# A nanobody against a bacterial DUF4258 domain-containing protein

Our target is a DUF4258 domain-containing protein from bacteria: MGEFEFSRHAFKRAVERNISEIEIRAAGAHARIIEDYPDDKYSPSCLLLGFTEQRRPLHLQVSCADSALVKIITLYEPDSNKWIDSSRRR

Our starting nanobody, numbered sequentially like the target: QVQLQESGGGLVQAGGSLRLSCAASGNTSSIFAMGWYRQAPGKEREFVAAIISERGTNYADSVKGRFTISRDNAKNTVYLQMNSLKPEDTAVYYCASNLNVYWGQGTQVTVSS

This is the structural model for those sequences.
Amino acid sequence: MGEFEFSRHAFKRAVERNISEIEIRAAGAHARIIEDYPDDKYSPSCLLLGFTEQRRPLHLQVSCADSALVKIITLYEPDSNKWIDSSRRR
Amino acid sequence: QVQLQESGGGLVQAGGSLRLSCAASGNTSSIFAMGWYRQAPGKEREFVAAIISERGTNYADSVKGRFTISRDNAKNTVYLQMNSLKPEDTAVYYCASNLNVYWGQGTQVTVSS
Repeated sequence: MGEFEFSRHAFKRAVERNISEIEIRAAGAHARIIEDYPDDKYSPSCLLLGFTEQRRPLHLQVSCADSALVKIITLYEPDSNKWIDSSRRR
Repeated sequence: QVQLQESGGGLVQAGGSLRLSCAASGNTSSIFAMGWYRQAPGKEREFVAAIISERGTNYADSVKGRFTISRDNAKNTVYLQMNSLKPEDTAVYYCASNLNVYWGQGTQVTVSS
């Protein structure tokens, strides 16, 4: 179906945080851009907010991939102490 | 709920040029990445080019220097300018968006020698 790449960091983070591939696909399917980083040092990137089927919020930072449309360069569940509605910084 | 429609394919002689278009409609505010894949007869679908955000671009090695992807945000349209076409570029070209969730129907490009 759809394909995307993981950075080594993003893969480790997914394992550490118990974020499964199923959850990542669900969150990414209808994710929206909440921040844009056009001047990222290595490659332009943006931060996405999406939700798993169980309504777990995930942030996915994405850039262009080498052999696919998108690479996930980091991911995490947003900390409610730092984010309002998982989308705006406090 | 995004729909993608490709256009601009056709028959061209080697060394020639074509420009493919991919128009997005529906909930286009959710689109963070668009790009192109291609599939030749008997081969697996392969990545061609991508644009993420407004300026992030990348290309498969086989098309670097010959193909250019660009985006017109006002029209929600992505273009693939294909120059110096080779018979090896013959394929159905598919537009895709986001985590490959949305796909177009494909447009045929045939490059004759």

Every structure and every change in binding here is a computer prediction, not a measurement.

## CDR1 and CDR2 at the target's strands

We begin with isoleucine in place of the binder's Gly56, and the predicted effect on binding is favorable. Glycine only grazes the target's Pro44 and Cys64, whereas isoleucine rests against Pro44 and Ser45, probably filling space that glycine leaves empty. This design becomes the current lead.

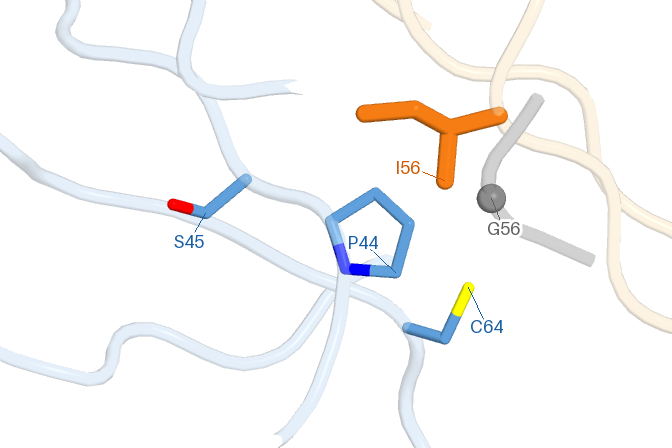
Isoleucine in place of Gly56 near target Pro44, Ser45 and Cys64, with the old side chain gray, the new one orange and target residues blue. Dashes in these pictures mark polar contacts in a single prediction; some don't hold up in repeat predictions, and the text doesn't count them.

If we put tryptophan in place of Phe32, predicted binding goes up. Phenylalanine sits against the target's nonpolar Ala31, Ile33, Leu48 and Val62. Tryptophan keeps all of these, reaches Gly28 and Val70, and hydrogen-bonds to the Gly28 backbone. A broader ring with an NH donor seems to suit this patch, so we carry it forward.

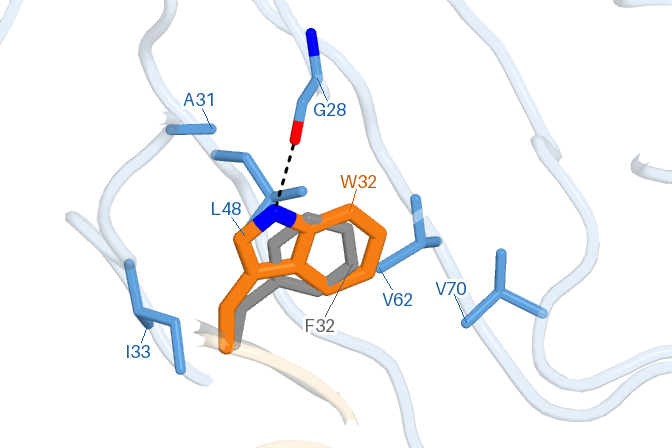
Tryptophan in place of Phe32, with target Gly28, Ile33, Leu48 and Val62.

## CDR3 and the neighboring loops

Should we put lysine in place of Asn58, aspartate in place of Asn100 and threonine in place of Val101, predicted recognition deteriorates sharply. The original residues hold the target's Cys64 and Ala65, Glu3, and Ala29, respectively. The variant cannot be placed reliably, so we have no new contacts to explain the loss.

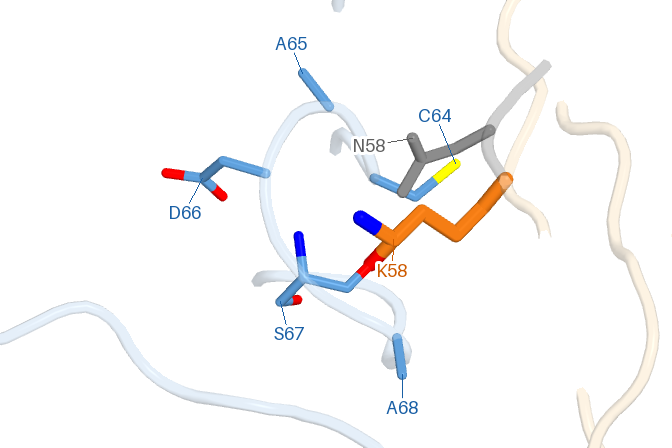
Lysine in place of Asn58, with target Cys64 through Ala68.

Now we make three changes: phenylalanine in place of Trp32, phenylalanine in place of Leu99 and glycine in place of Asn100. The predicted outcome is a steep decline. The hydrogen bonds to the target's Gly28 and Glu3 vanish, and position 99 leaves target Phe4, Ile24 and Gly28 for Cys64, Ala68 and Val70. The whole binder moves, and its framework lets go of target Leu69.

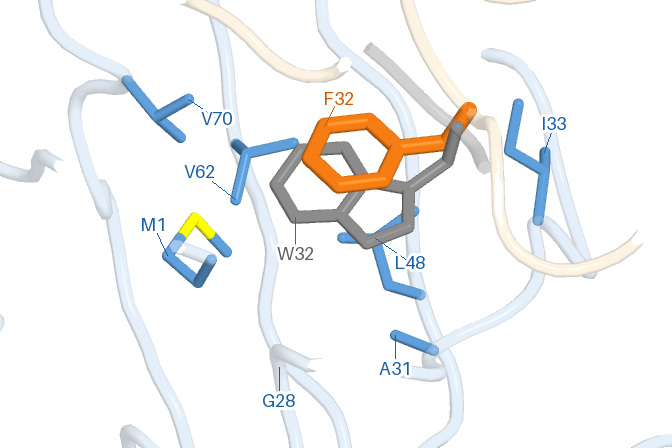
Phenylalanine in place of Trp32, with target Gly28, Ile33, Leu48 and Val70.

The variant with only valine in place of Leu99 is predicted to engage the target less strongly than the current lead. Leucine reaches the target's Phe4, Ile24 and Gly28, while valine just brushes Met1 and Ala29. It is probably too short.

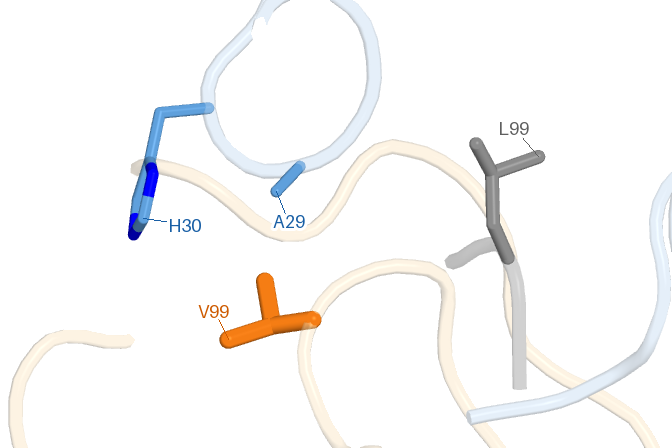
Valine in place of Leu99 near target Ala29 and His30, with the old binder laid onto the new pose.

## Around the target's His30

Next come isoleucine in place of Ser30, lysine in place of Ala96 and phenylalanine in place of Tyr102. The predicted effect is unfavorable. Isoleucine touches the target's His30 as serine does, and lysine, like alanine, hardly meets the target. Phenylalanine lacks the hydroxyl and loses tyrosine's hydrogen bond to His30, a plausible cause that we cannot isolate.

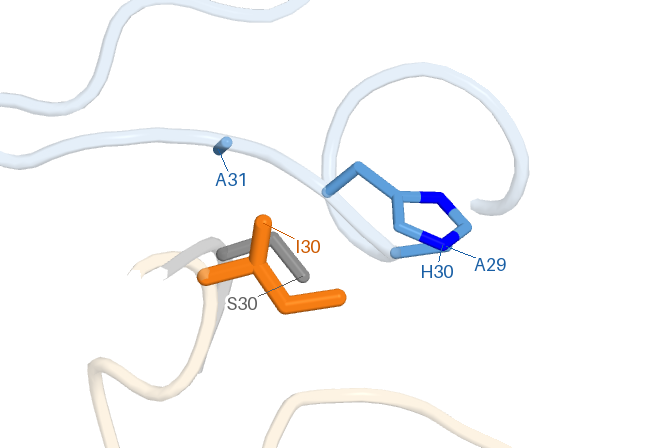
Isoleucine in place of Ser30, with target Ala29, His30 and Ala31.

If we put asparagine in place of Ser30, predicted binding stays about flat. Its amide adds hydrogen bonds to the backbone of target His30 and Ala31, but the binder's Tyr102 stops leaning on His30. The two may cancel, and we keep the current lead.

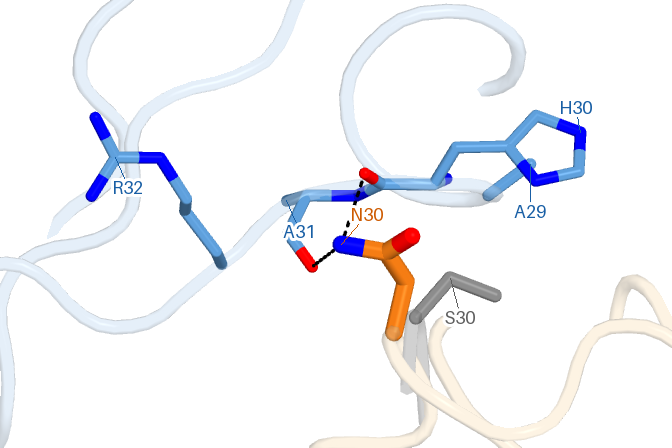
Asparagine in place of Ser30, with target Ala29 through Arg32.

Should we combine asparagine in place of Ser30, aspartate in place of Asn100 and threonine in place of Val101, predicted recognition improves. Asn30 again bonds to the target backbone. Asp100 keeps the hydrogen bond to target Glu3 and adds contact with Gly2, while Thr101 meets Ala29 as valine does. Since Asn30 alone is neutral, the CDR3 pair probably contributes. All three changes enter the current lead.

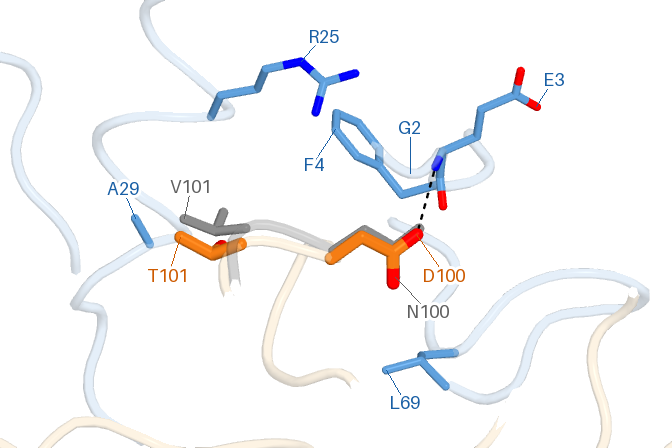
Aspartate in place of Asn100 and threonine in place of Val101, with target Gly2, Glu3 and Ala29.

## The nonpolar patch and the Cys64 region

We now introduce phenylalanine in place of Asn30, methionine in place of Trp32 and phenylalanine in place of Thr57. The result is a large predicted decline. The model finds no trustworthy arrangement. Thr57 only skims target Cys64, but the other changes remove the groups that bond to the backbone of target Gly28, His30 and Ala31, which may matter more.

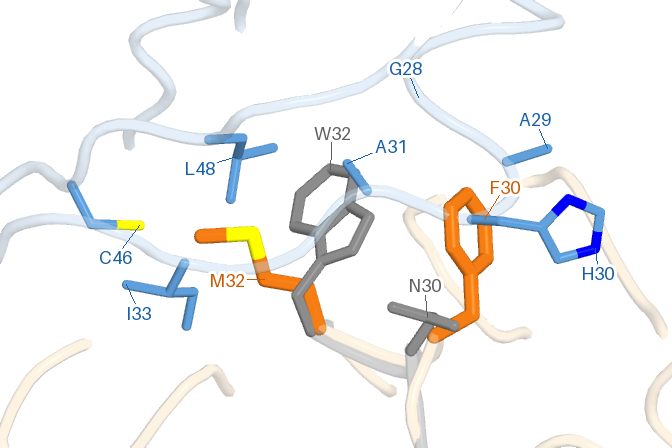
Methionine in place of Trp32 and phenylalanine in place of Asn30, laid onto the earlier pose near target Gly28, His30 and Ile33.

A design with tyrosine in place of Asn30, tyrosine in place of Trp32 and leucine in place of Ile52 is expected to bind less strongly than the current lead. Tyr30 touches more of the target but loses the backbone hydrogen bonds. Tyr32 still bonds to target Gly28, yet misses Val62 and Val70. Leu52 adds target Cys46 and Val62, apparently without compensating.

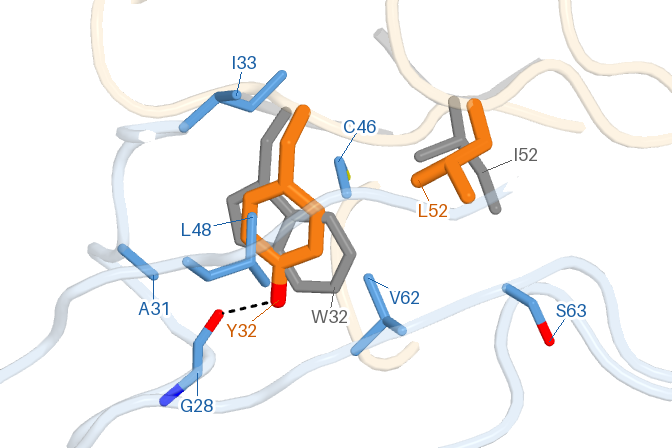
Tyrosine in place of Trp32 and leucine in place of Ile52, with target Gly28, Cys46, Val62 and Ser63.

For tyrosine in place of Ile52, tyrosine in place of Asn58 and valine in place of Asn98, the predicted effect is strongly unfavorable. In the current lead, Ile52 touches target Ser63, while Asn58 and Asn98 bond to the backbone of target Ala65 and Ala29. The new rings may crowd the interface, but without a dependable model of the complex, that is conjecture.

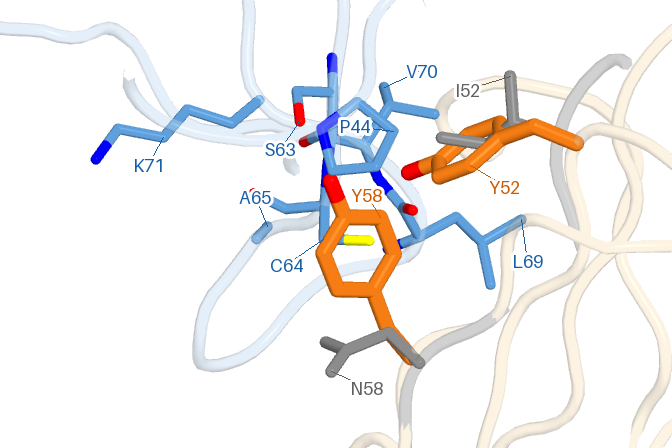
Tyrosine in place of both Ile52 and Asn58, laid onto the earlier pose near target Ser63, Cys64 and Ala65.

## The target's Cys64–Leu69 loop

If we put threonine in place of Gly35, predicted binding goes down. Glycine lies lightly against the target's Leu69, and threonine finds no lasting partner. The binder's Tyr37 also loses its hydrogen bond to the Leu69 backbone, suggesting that the added bulk disturbs this arrangement.

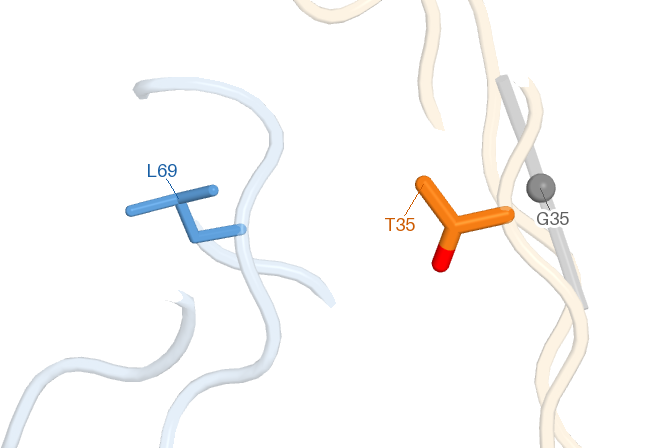
Threonine in place of Gly35, with target Leu69.

Should we put lysine in place of Asn58 on its own, predicted recognition deteriorates greatly. Lysine trades the hydrogen bond to target Ala65 for backbone bonds to Cys64 and Ser67. But the binder repositions, and its Tyr37 loses target Ala68 and Leu69. The local gains seem to come at the framework's expense.

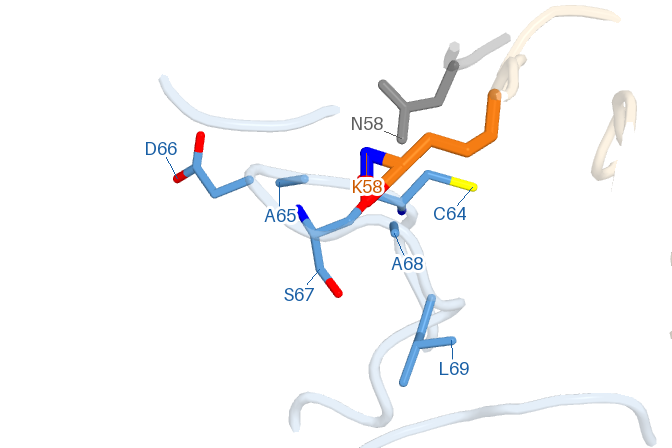
Lysine in place of Asn58, with target Cys64, Ala65, Ser67 and Leu69.

## From the target's helix to its outer loops

We make a single change, methionine in place of Thr101, and the predicted outcome is a decline. Methionine keeps the target's Ala29 and extends to Arg25, but the binder's Leu99 loses target Ile24. The longer chain may unsettle its neighbor.

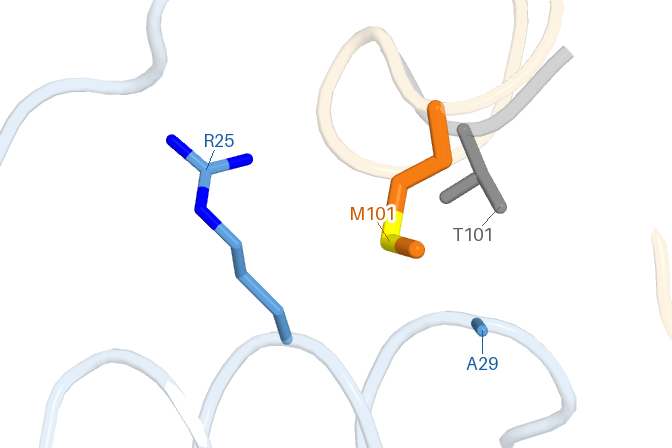
Methionine in place of Thr101, with target Arg25 and Ala29.

The variant with threonine in place of Gly35, arginine in place of Glu54 and lysine in place of Asn58 is predicted to bind more strongly than the current lead. The binder settles differently. Tyr37 again releases target Leu69, but now it and Thr35 both hydrogen-bond to the backbone of target Met1. Lys58 lies along target Cys64 and Ser67 and bonds to the Asp66 backbone. Position 54 has no stable contact before or after.

Thr35 and Lys58 each lower predicted binding alone, so the gain seems to depend on the combination, and we cannot rule out a role for Arg54. We carry all three forward.

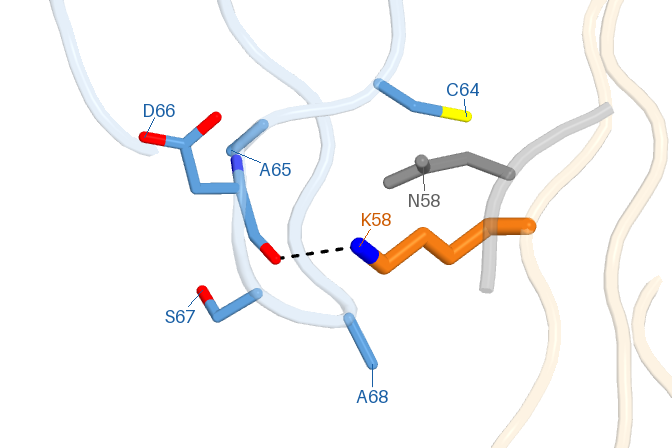
Lysine in place of Asn58, with target Cys64, Asp66 and Ser67.

Now take valine in place of Ile52, isoleucine in place of Leu99 and leucine in place of Tyr102. The predicted effect is very unfavorable. Ile99 touches more target residues than leucine does, but Val52 loses target Ser63 and Leu102 loses His30. The binder's Thr35 and Tyr37 also give up their bonds to target Met1.

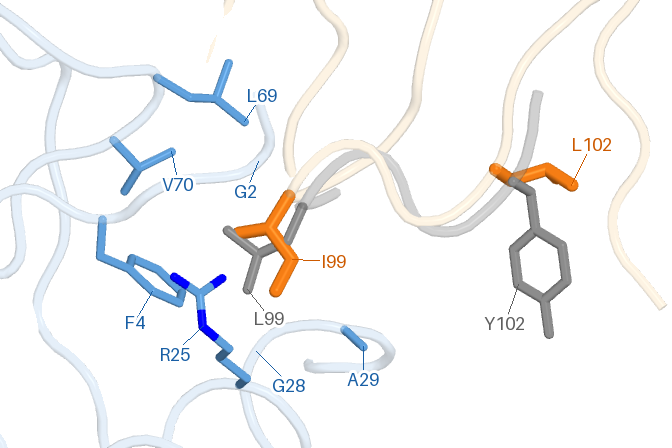
Isoleucine in place of Leu99 and leucine in place of Tyr102, with target Phe4, Arg25, Gly28 and Ala29.

If we put tyrosine in place of Ile56, predicted binding goes down sharply. Tyrosine keeps the target's Pro44 but leaves Ser45 and Cys64 for Pro38 and a hydrogen bond to Asp36. Farther away, the same bonds to target Met1 disappear, so the large ring may be displacing the binder.

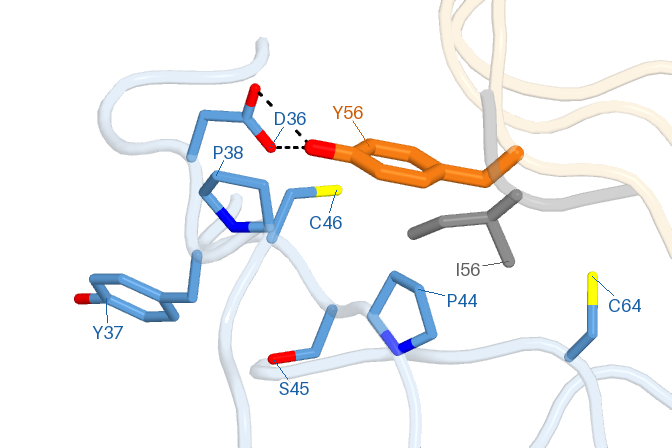
Tyrosine in place of Ile56, with target Asp36, Pro38, Pro44 and Cys64.

## What this target wants

The best design is the one that brings in Thr35, Arg54 and Lys58. It also carries Asn30, Trp32, Ile56, Asp100 and Thr101. It is confidently modelled and predicted to bind far better than the start.

Its sequence is: QVQLQESGGGLVQAGGSLRLSCAASGNTSNIWAMTWYRQAPGKEREFVAAIISRRITKYADSVKGRFTISRDNAKNTVYLQMNSLKPEDTAVYYCASNLDTYWGQGTQVTVSS

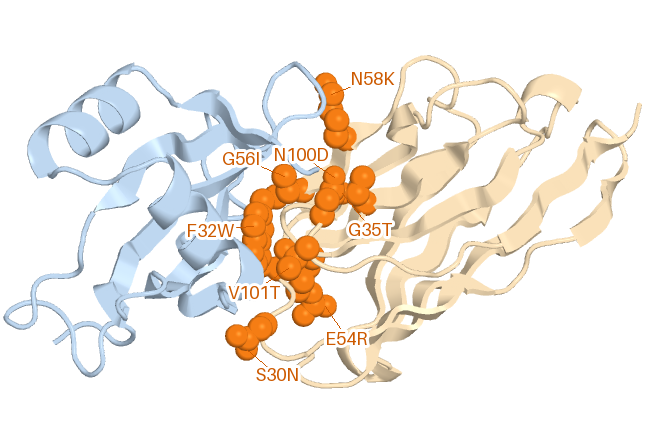
The final complex, with the target pale blue, the binder pale orange and side chains that differ from the start as orange spheres.

The predictions favor tryptophan at binder position 32, covering the target's nonpolar patch and bonding to Gly28. They favor medium-sized aliphatic side chains at 56, where isoleucine meets target Pro44, Ser45 and Cys64, and at 99, where leucine reaches the helix at Gly28. With less certainty, they support keeping Ile52 by target Ser63 and Tyr102 by target His30.

Around these, the favored design uses polar groups to hold the target's backbone: Asn30 at His30, Asn98 at Ala29, Lys58 at Asp66, and Thr35, Tyr37 and Asp100 at the amino terminus.

The predictions argue against tyrosine at 56, valine at 99, methionine at 101, and either Thr35 or Lys58 without its companion changes. A new local contact often coincides with losses elsewhere, so we should judge each change across the whole interface.